# Designing a minibinder against ClpS

The target is the ATP-dependent Clp protease adapter protein ClpS from Umboniibacter: MSDELIHFDGSTATLADKPALKKPPMYQVVMHNDDYTPMDFVVDVLMQIFFLDEAAATSVMMAVHQKGKGVAGIYPKDIAETKTMIVNQVAQEHEHPLKCDCEALPDDE

The starting binder is a 79-residue helical miniprotein: MSREEFIKEVVEALYRVVEEYMDEEDAEIYGKQVRDLEFLLKLGVYDSEEAIFKVLERILNPEFLKLFYEVLEEVRAEQ

Co-folded model of the target and the binder:
């Protein structure tokens, strides 16, 4: 009831036309190395879930193998978290210890 | 009426917003986002229309979301 008597500056700012599309906060999905997951499986995951082409997927797989981890992709929070969950679930279903996690990126990305 | 038909309508509306309302630069960026959403939606990770709308509202910026709802109504009217 009291809010009916109060003009919201936020409502006015919204009505003041914010037509530009804005980028959401971004998260990176990080894939971690292990000694057991076949390299072919890693490449397949990167291609099918992260939509990398074969050359890019192979490069990320090699980075995971050589550096201990690699970035599979960068996405808005919900997409990054869901792809992370899917990778971990698919790996577990195939009896592989492959793991991903995701983390927020700084604003300048 | 089926979940699969709803998802097809949502996916078509998402792509139509990108194709019809965005310049080449924005279409490249948001086209990849729509491809990811299409993938997740078709896998069935979201079990209800409400869950689907909620995730779209969390991911899509407000201007995209406004266009999406307008275009979704057009897509539904074509069915």

The starting site includes target I49, F51 and the stretch from Y75 to K83. On binder helix 2, R35 rests against target F51, F39 against I49 and F51, and L40 against I79 and T82. Binder D36 lies against target Y75, I79 and K83, forming a salt bridge with the lysine. The binder's loop residue V45 meets target T82. On helix 3, V55, R58 and I59 gather around target D78, with R58 forming a salt bridge and I59 also reaching P76 and I79.

All structures and binding effects here are predictions from modelled interfaces, not measurements. Each variant adds mutations to the running best, initially the starting binder, and is compared with it.

## Variant 1: L43→M

Problem: What happens to predicted affinity when L43→M is introduced into binder helix 2?

Solution: Predicted affinity falls. Leucine only grazes target I86, whereas the longer methionine reaches target Q89, V90 and E93. The binder shifts, bringing its F39 against target I86. These added contacts do not explain the decline, and the mutation is dropped.

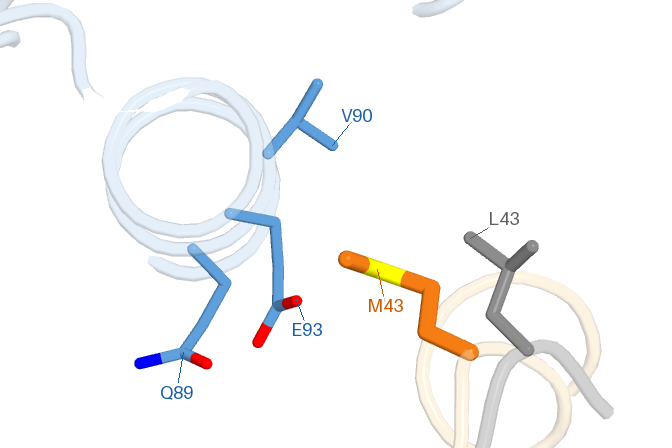
L43→M near target Q89, V90 and E93, with the old binder overlaid on the new pose (old side chain gray, new orange, target residues blue). Here and below, any dashes link polar atoms that lie close in one sampled model; a bond that most other predictions lack is treated as absent in the text.

## Variant 2: E63→K

Problem: Is the target predicted to be bound less tightly after E63→K in helix 4?

Solution: Yes, less tightly in the model. Neither side chain makes steady contact with the target, although the pose moves. The charge reversal may act at a distance, but no direct contact accounts for the result. E63 stays.

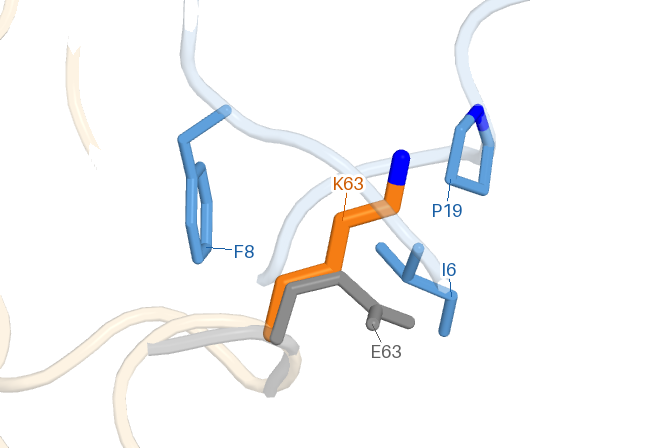
E63→K near target I6, F8 and P19.

## Variant 3: D36→G, F39→R, R58→V, N61→S

Problem: Do D36→G, F39→R, R58→V and N61→S compromise predicted recognition of the target?

Solution: Yes, predicted recognition suffers badly, and no reliable pose emerges. The set removes the salt-bridge partners of target K83 and D78 and puts a charge where a ring met hydrophobic I49 and F51. Binder N61, in a loop, has no steady contact to lose. Blame cannot be divided, and the set is discarded.

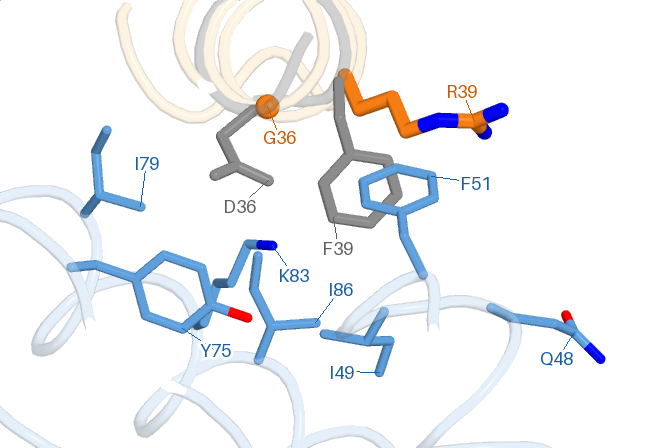
F39→R and D36→G overlaid on the earlier pose, near target I49, F51, Y75 and K83.

## Variant 4: D36→A

Problem: Could you tell me whether D36→A improves the binder's predicted affinity?

Solution: No, predicted affinity drops sharply, and the binder has no dependable placement. Alanine cannot pair with target K83 and offers less surface to Y75 and I79. This suggests that the aspartate anchors helix 2, and it is retained.

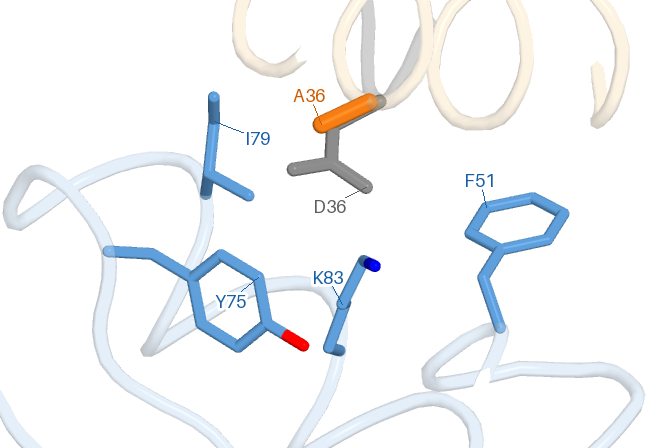
D36→A overlaid on the earlier pose, near target Y75, I79 and K83.

## Variant 5: Y30→V

Problem: What happens to predicted affinity with Y30→V in helix 2?

Solution: Predicted affinity falls. The tyrosine has no steady target contact. In a shifted pose, the valine and binder F64 meet target A20, and binder Q33 meets target L21. However, binder R58 stops packing against target D78, which may outweigh those gains. Y30 stays.

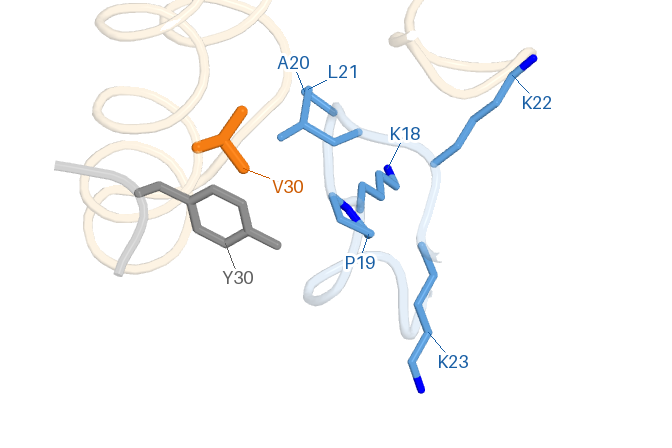
Y30→V near target P19, A20 and L21.

## Variant 6: L40→Y, L43→D, R58→Y, N61→G

Problem: Is looser binding expected after L40→Y, L43→D, R58→Y and N61→G?

Solution: Yes, the model expects far looser binding and finds no convincing pose. Tyrosine at 40 may crowd target I79 and T82, aspartate at 43 brings charge near hydrophobic I86, and tyrosine at 58 cannot form a salt bridge with D78. Glycine may also loosen the binder's loop. No cause is isolated, and none of these mutations is kept.

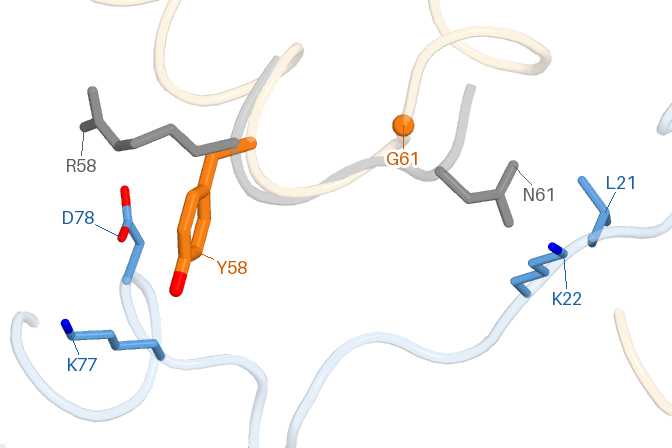
R58→Y and N61→G overlaid on the earlier pose, near target L21, K22, K77 and D78.

## Variant 7: F6→L, Q33→L, N61→Y, L67→A

Problem: Do F6→L, Q33→L, N61→Y and L67→A compromise predicted recognition?

Solution: No, predicted recognition improves. The pose shifts, and Y61 lies against target P19 and K22, where asparagine made no steady contact. An aromatic ring suits both proline and the carbon chain of lysine. Binder L33 brushes target I79 as well as the P76 that glutamine grazed. Positions 6 and 67, in helices 1 and 4, remain without steady contacts. The credit belongs to the set, and all four mutations enter the running best.

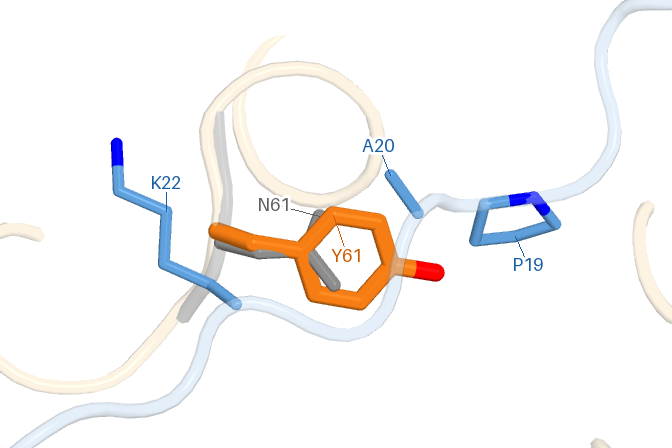
N61→Y near target P19, A20 and K22.

## Variant 8: F39→L

Problem: Would you say that F39→L improves predicted affinity?

Solution: No, predicted affinity drops. Leucine still meets target I49 and F51, but the pose moves, and binder D36 and L37 lose their packing on target Y75 and I79, respectively. New contacts with target K18 and I86 do not make up for it. The larger, flat ring probably seats helix 2 better, so F39 stays.

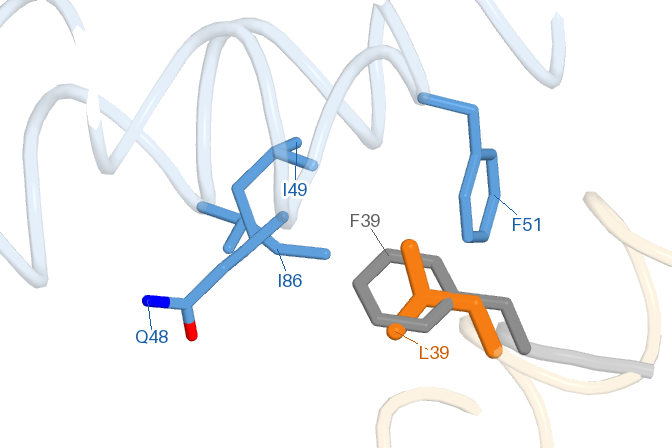
F39→L near target I49, F51 and I86.

## Variant 9: R35→Q, L43→A, Y46→W, E63→M

Problem: What happens to predicted affinity with R35→Q, L43→A, Y46→W and E63→M?

Solution: Predicted affinity falls. Q35 still rests on target F51, and W46, in a loop, grazes T82 as tyrosine did. A43 loses the light touch on target I86, position 63 brushes target P19 in place of D17, and binder Y61 gains target L21. These modest changes point to no clear culprit, and the set is dropped.

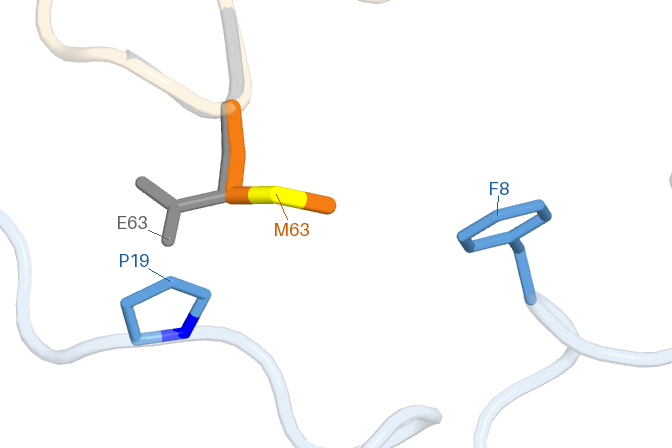
E63→M near target F8 and P19.

## Variant 10: V45→Q

Problem: Is the target predicted to be bound less tightly after V45→Q?

Solution: No, more tightly in the model, even though glutamine gives up valine's contact with target T82. As the binder resettles, its F39 gains target T82 and K83, and its D26 forms a salt bridge with target K18. Binder L37 loses target I79, and R58 and I59 stop packing on D78. The benefit seems to come from the new seating, with a polar side chain suited to facing solvent. This becomes the running best.

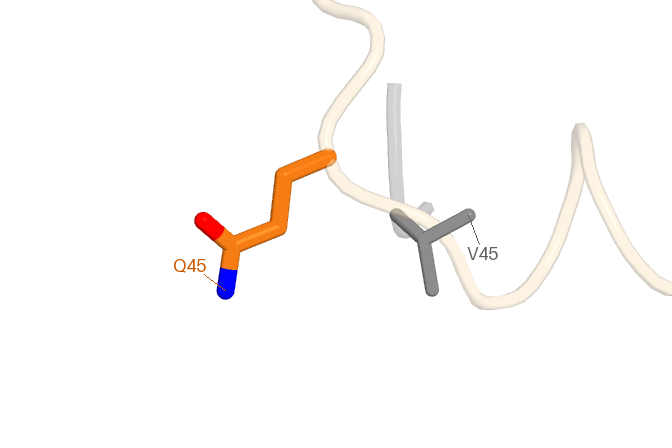
V45→Q, with no target residue close enough to be drawn.

## Variant 11: D36→V

Problem: Does D36→V compromise predicted recognition?

Solution: Yes, predicted recognition is severely compromised, leaving no trustworthy pose. Valine is close to aspartate in size but cannot pair with target K83. Together with the alanine result, this suggests that hydrophobic surface cannot replace the charge here. D36 stays.

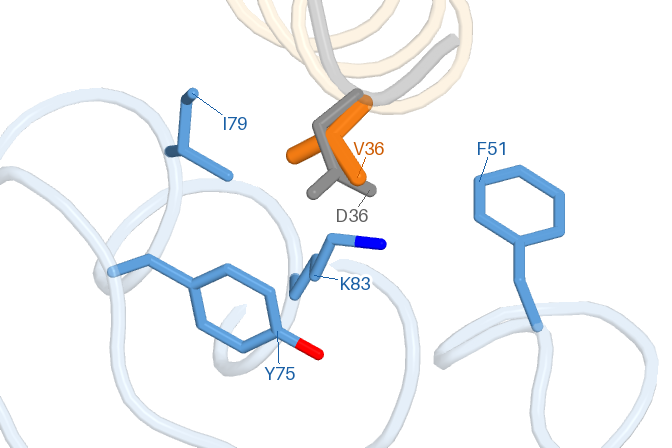
D36→V overlaid on the earlier pose, near target Y75, I79 and K83.

## Variant 12: M22→R

Problem: Can you tell me whether M22→R, in the loop after helix 1, improves predicted affinity?

Solution: No, predicted affinity drops steeply. Methionine lightly touches target L15, while arginine finds no steady partner. The shifted binder gains a contact from Y61 to target K23, but loses D26's salt bridge to target K18 and F39's contact with T82. A charged group probably fits poorly beside the leucine, and M22 is retained.

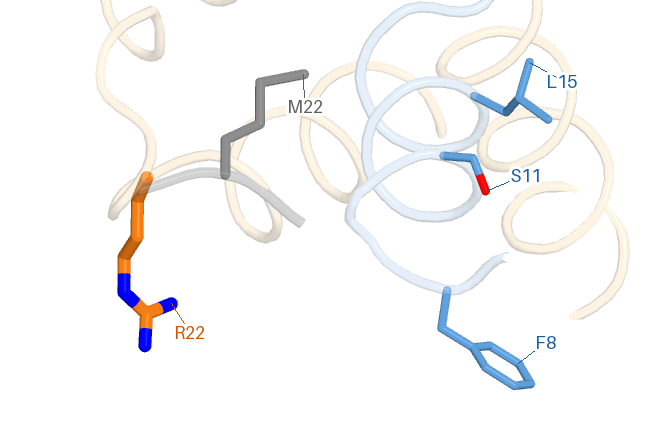
M22→R near target F8, S11 and L15.

## Variant 13: L43→M

Problem: What happens to predicted affinity when L43→M is introduced into the current running best?

Solution: Predicted affinity rises. Leucine now packs against target I86, and methionine keeps that contact as the pose adjusts. The contacts alone do not explain the gain, though a flexible side chain may fit this seating better. In variant 1, the same mutation reached other target residues and fared worse, so its value appears to depend on the surrounding design. M43 joins the running best.

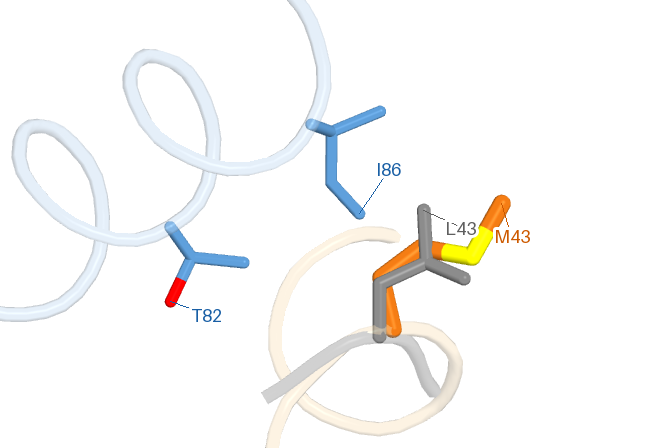
L43→M near target T82 and I86.

## Variant 14: D26→N, D36→E, I59→L, E63→Q

Problem: Is looser binding expected after D26→N, D36→E, I59→L and E63→Q?

Solution: Yes, far looser in the model. E36 keeps target Y75 and the K83 salt bridge, but trades I79 for F51. L59 keeps target P76 and also loses I79. N26 escapes a like charge at target D17, but leaves A16 and only grazes K18. Q63 moves from target L15 to F8, which binder Y61 also meets, and binder F39 loses target T82. Reduced cover on I79 may matter, though no mutation is isolated. The set is discarded.

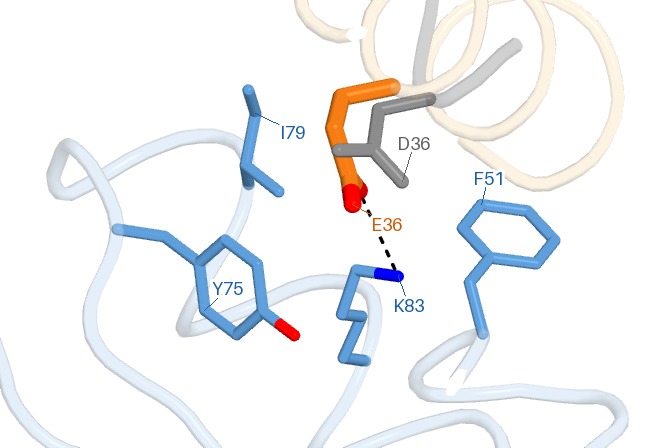
D36→E near target F51, Y75, I79 and K83.

## Variant 15: M22→W

Problem: Does M22→W compromise predicted recognition?

Solution: Yes, predicted recognition is greatly compromised. Methionine now packs on target L15, whereas tryptophan lands on L21 in a shifted pose. Binder F39 loses target T82, and binder Y46 loses a hydrogen bond to target D78. Since both arginine and tryptophan give up L15, this spot seems to favor a slender, uncharged side chain. M22 stays.

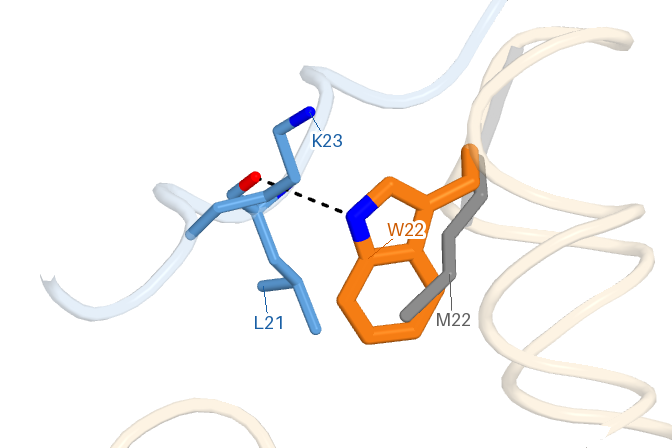
M22→W near target L21 and K23.

## Variant 16: E20→Q, Y21→M, Y46→G, I59→F

Problem: Would you say that E20→Q, Y21→M, Y46→G and I59→F improve predicted affinity?

Solution: No, predicted affinity drops sharply, and the binder's placement becomes uncertain. In the running best, E20 and Y21 of helix 1 only skim the target's N-terminal loop. Glycine at 46 removes the hydrogen bond to target D78, and phenylalanine at 59 may be too bulky against P76 and I79. These are plausible causes, but neither is tested alone. The set is dropped.

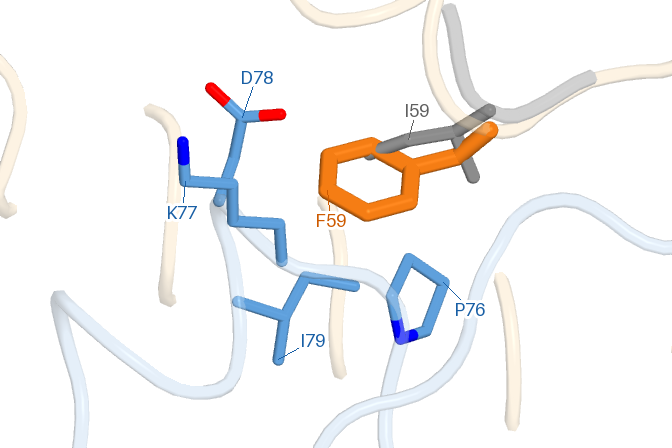
I59→F overlaid on the earlier pose, near target P76, D78 and I79.

## Variant 17: Y61→V

Problem: What happens to predicted affinity with Y61→V?

Solution: Predicted affinity falls. Tyrosine now brushes target K18, K22 and K23, while valine settles on P19 as the pose moves. The larger, polar-tipped ring may suit this lysine-rich loop better than a short hydrophobic group. Y61 stays.

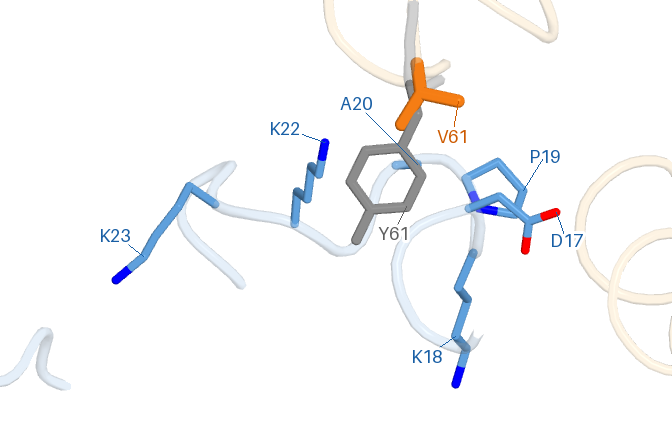
Y61→V near target K18, P19, K22 and K23.

## Variant 18: Y30→K, Y61→L, F64→I, K66→A

Problem: Is the target predicted to be bound less tightly after Y30→K, Y61→L, F64→I and K66→A?

Solution: Yes, less tightly in the model. Positions 30 and 64 lose light contacts with target A16 and L15, L61 leaves the target's lysines for L21, and position 66 has no steady contact either way. The shift also costs binder D36 its packing on target K83 and binder Y46 its hydrogen bond to D78. Peripheral changes thus seem able to disturb the center. The set is not kept.

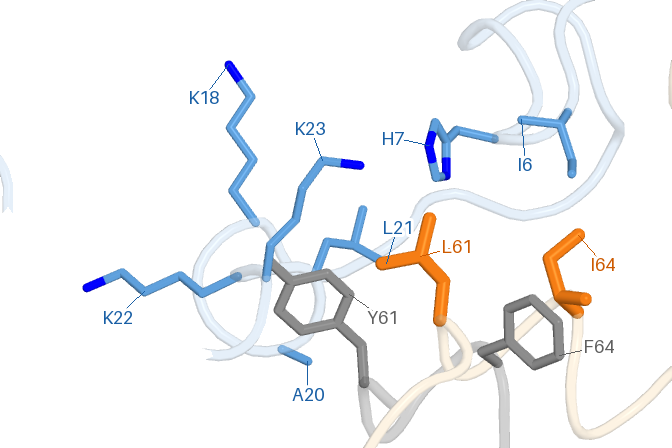
Y61→L and F64→I near target K18, L21, K22 and K23.

## Variant 19: Y21→R

Problem: Does Y21→R compromise predicted recognition?

Solution: No, predicted recognition is about the same. Tyrosine skims target L5 and S11 through T14, whereas arginine packs against I6 in a shifted pose. One set of edge contacts apparently substitutes for another, and the running best is unchanged.

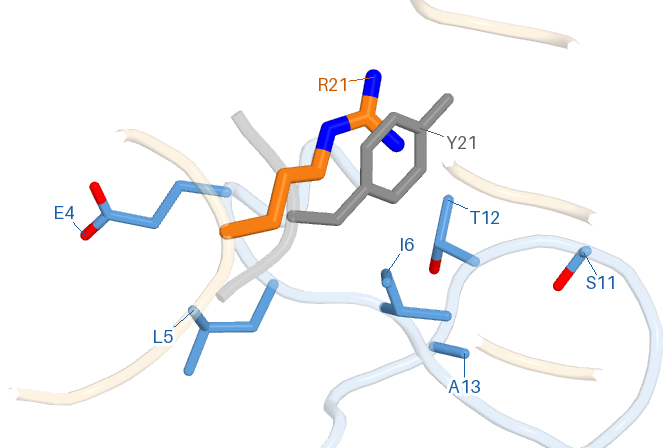
Y21→R near target L5, I6, S11 and T12.

## The final design

The overall best is variant 13, carrying F6→L, Q33→L, L43→M, V45→Q, N61→Y and L67→A. Its interface is modelled with confidence, and it is predicted to bind far better than the starting binder.

Final sequence: MSREELIKEVVEALYRVVEEYMDEEDAEIYGKLVRDLEFLLKMGQYDSEEAIFKVLERILYPEFLKAFYEVLEEVRAEQ

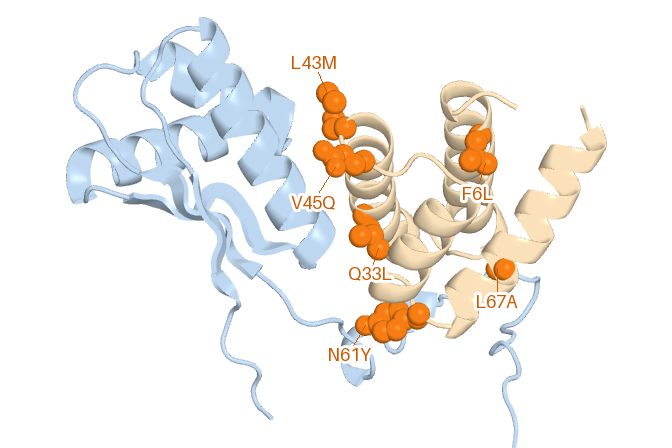
The final complex, with the target pale blue, the binder pale orange and side chains that differ from the start as orange spheres.

## What the target wants from a binder

The predictions favor a binder centered on the target helix running from D78 to I86. The clearest preference is aspartate at binder position 36, paired with target K83. Next to it, the models favor aromatic F39 across target I49, F51, T82, K83 and I86. Methionine at 43 against target I86 helps once the other retained mutations are present, and position 45 does better as a polar glutamine without steady contact.

The final model also uses hydrophobic L40 and I59 against target I79, with R58 forming a salt bridge and Y46 a hydrogen bond to target D78. These positions were changed only in combinations, so their individual importance is less certain. At the edges, the predictions favor slender, uncharged M22 against target L15 and Y61 beside the target's lysine-rich loop, while position 21 accepts tyrosine or arginine.

They argue against removing the charge at 36, shrinking 39 or 61, and putting arginine or tryptophan at 22. They also give little reward for new peripheral contacts that come at the expense of the central ones.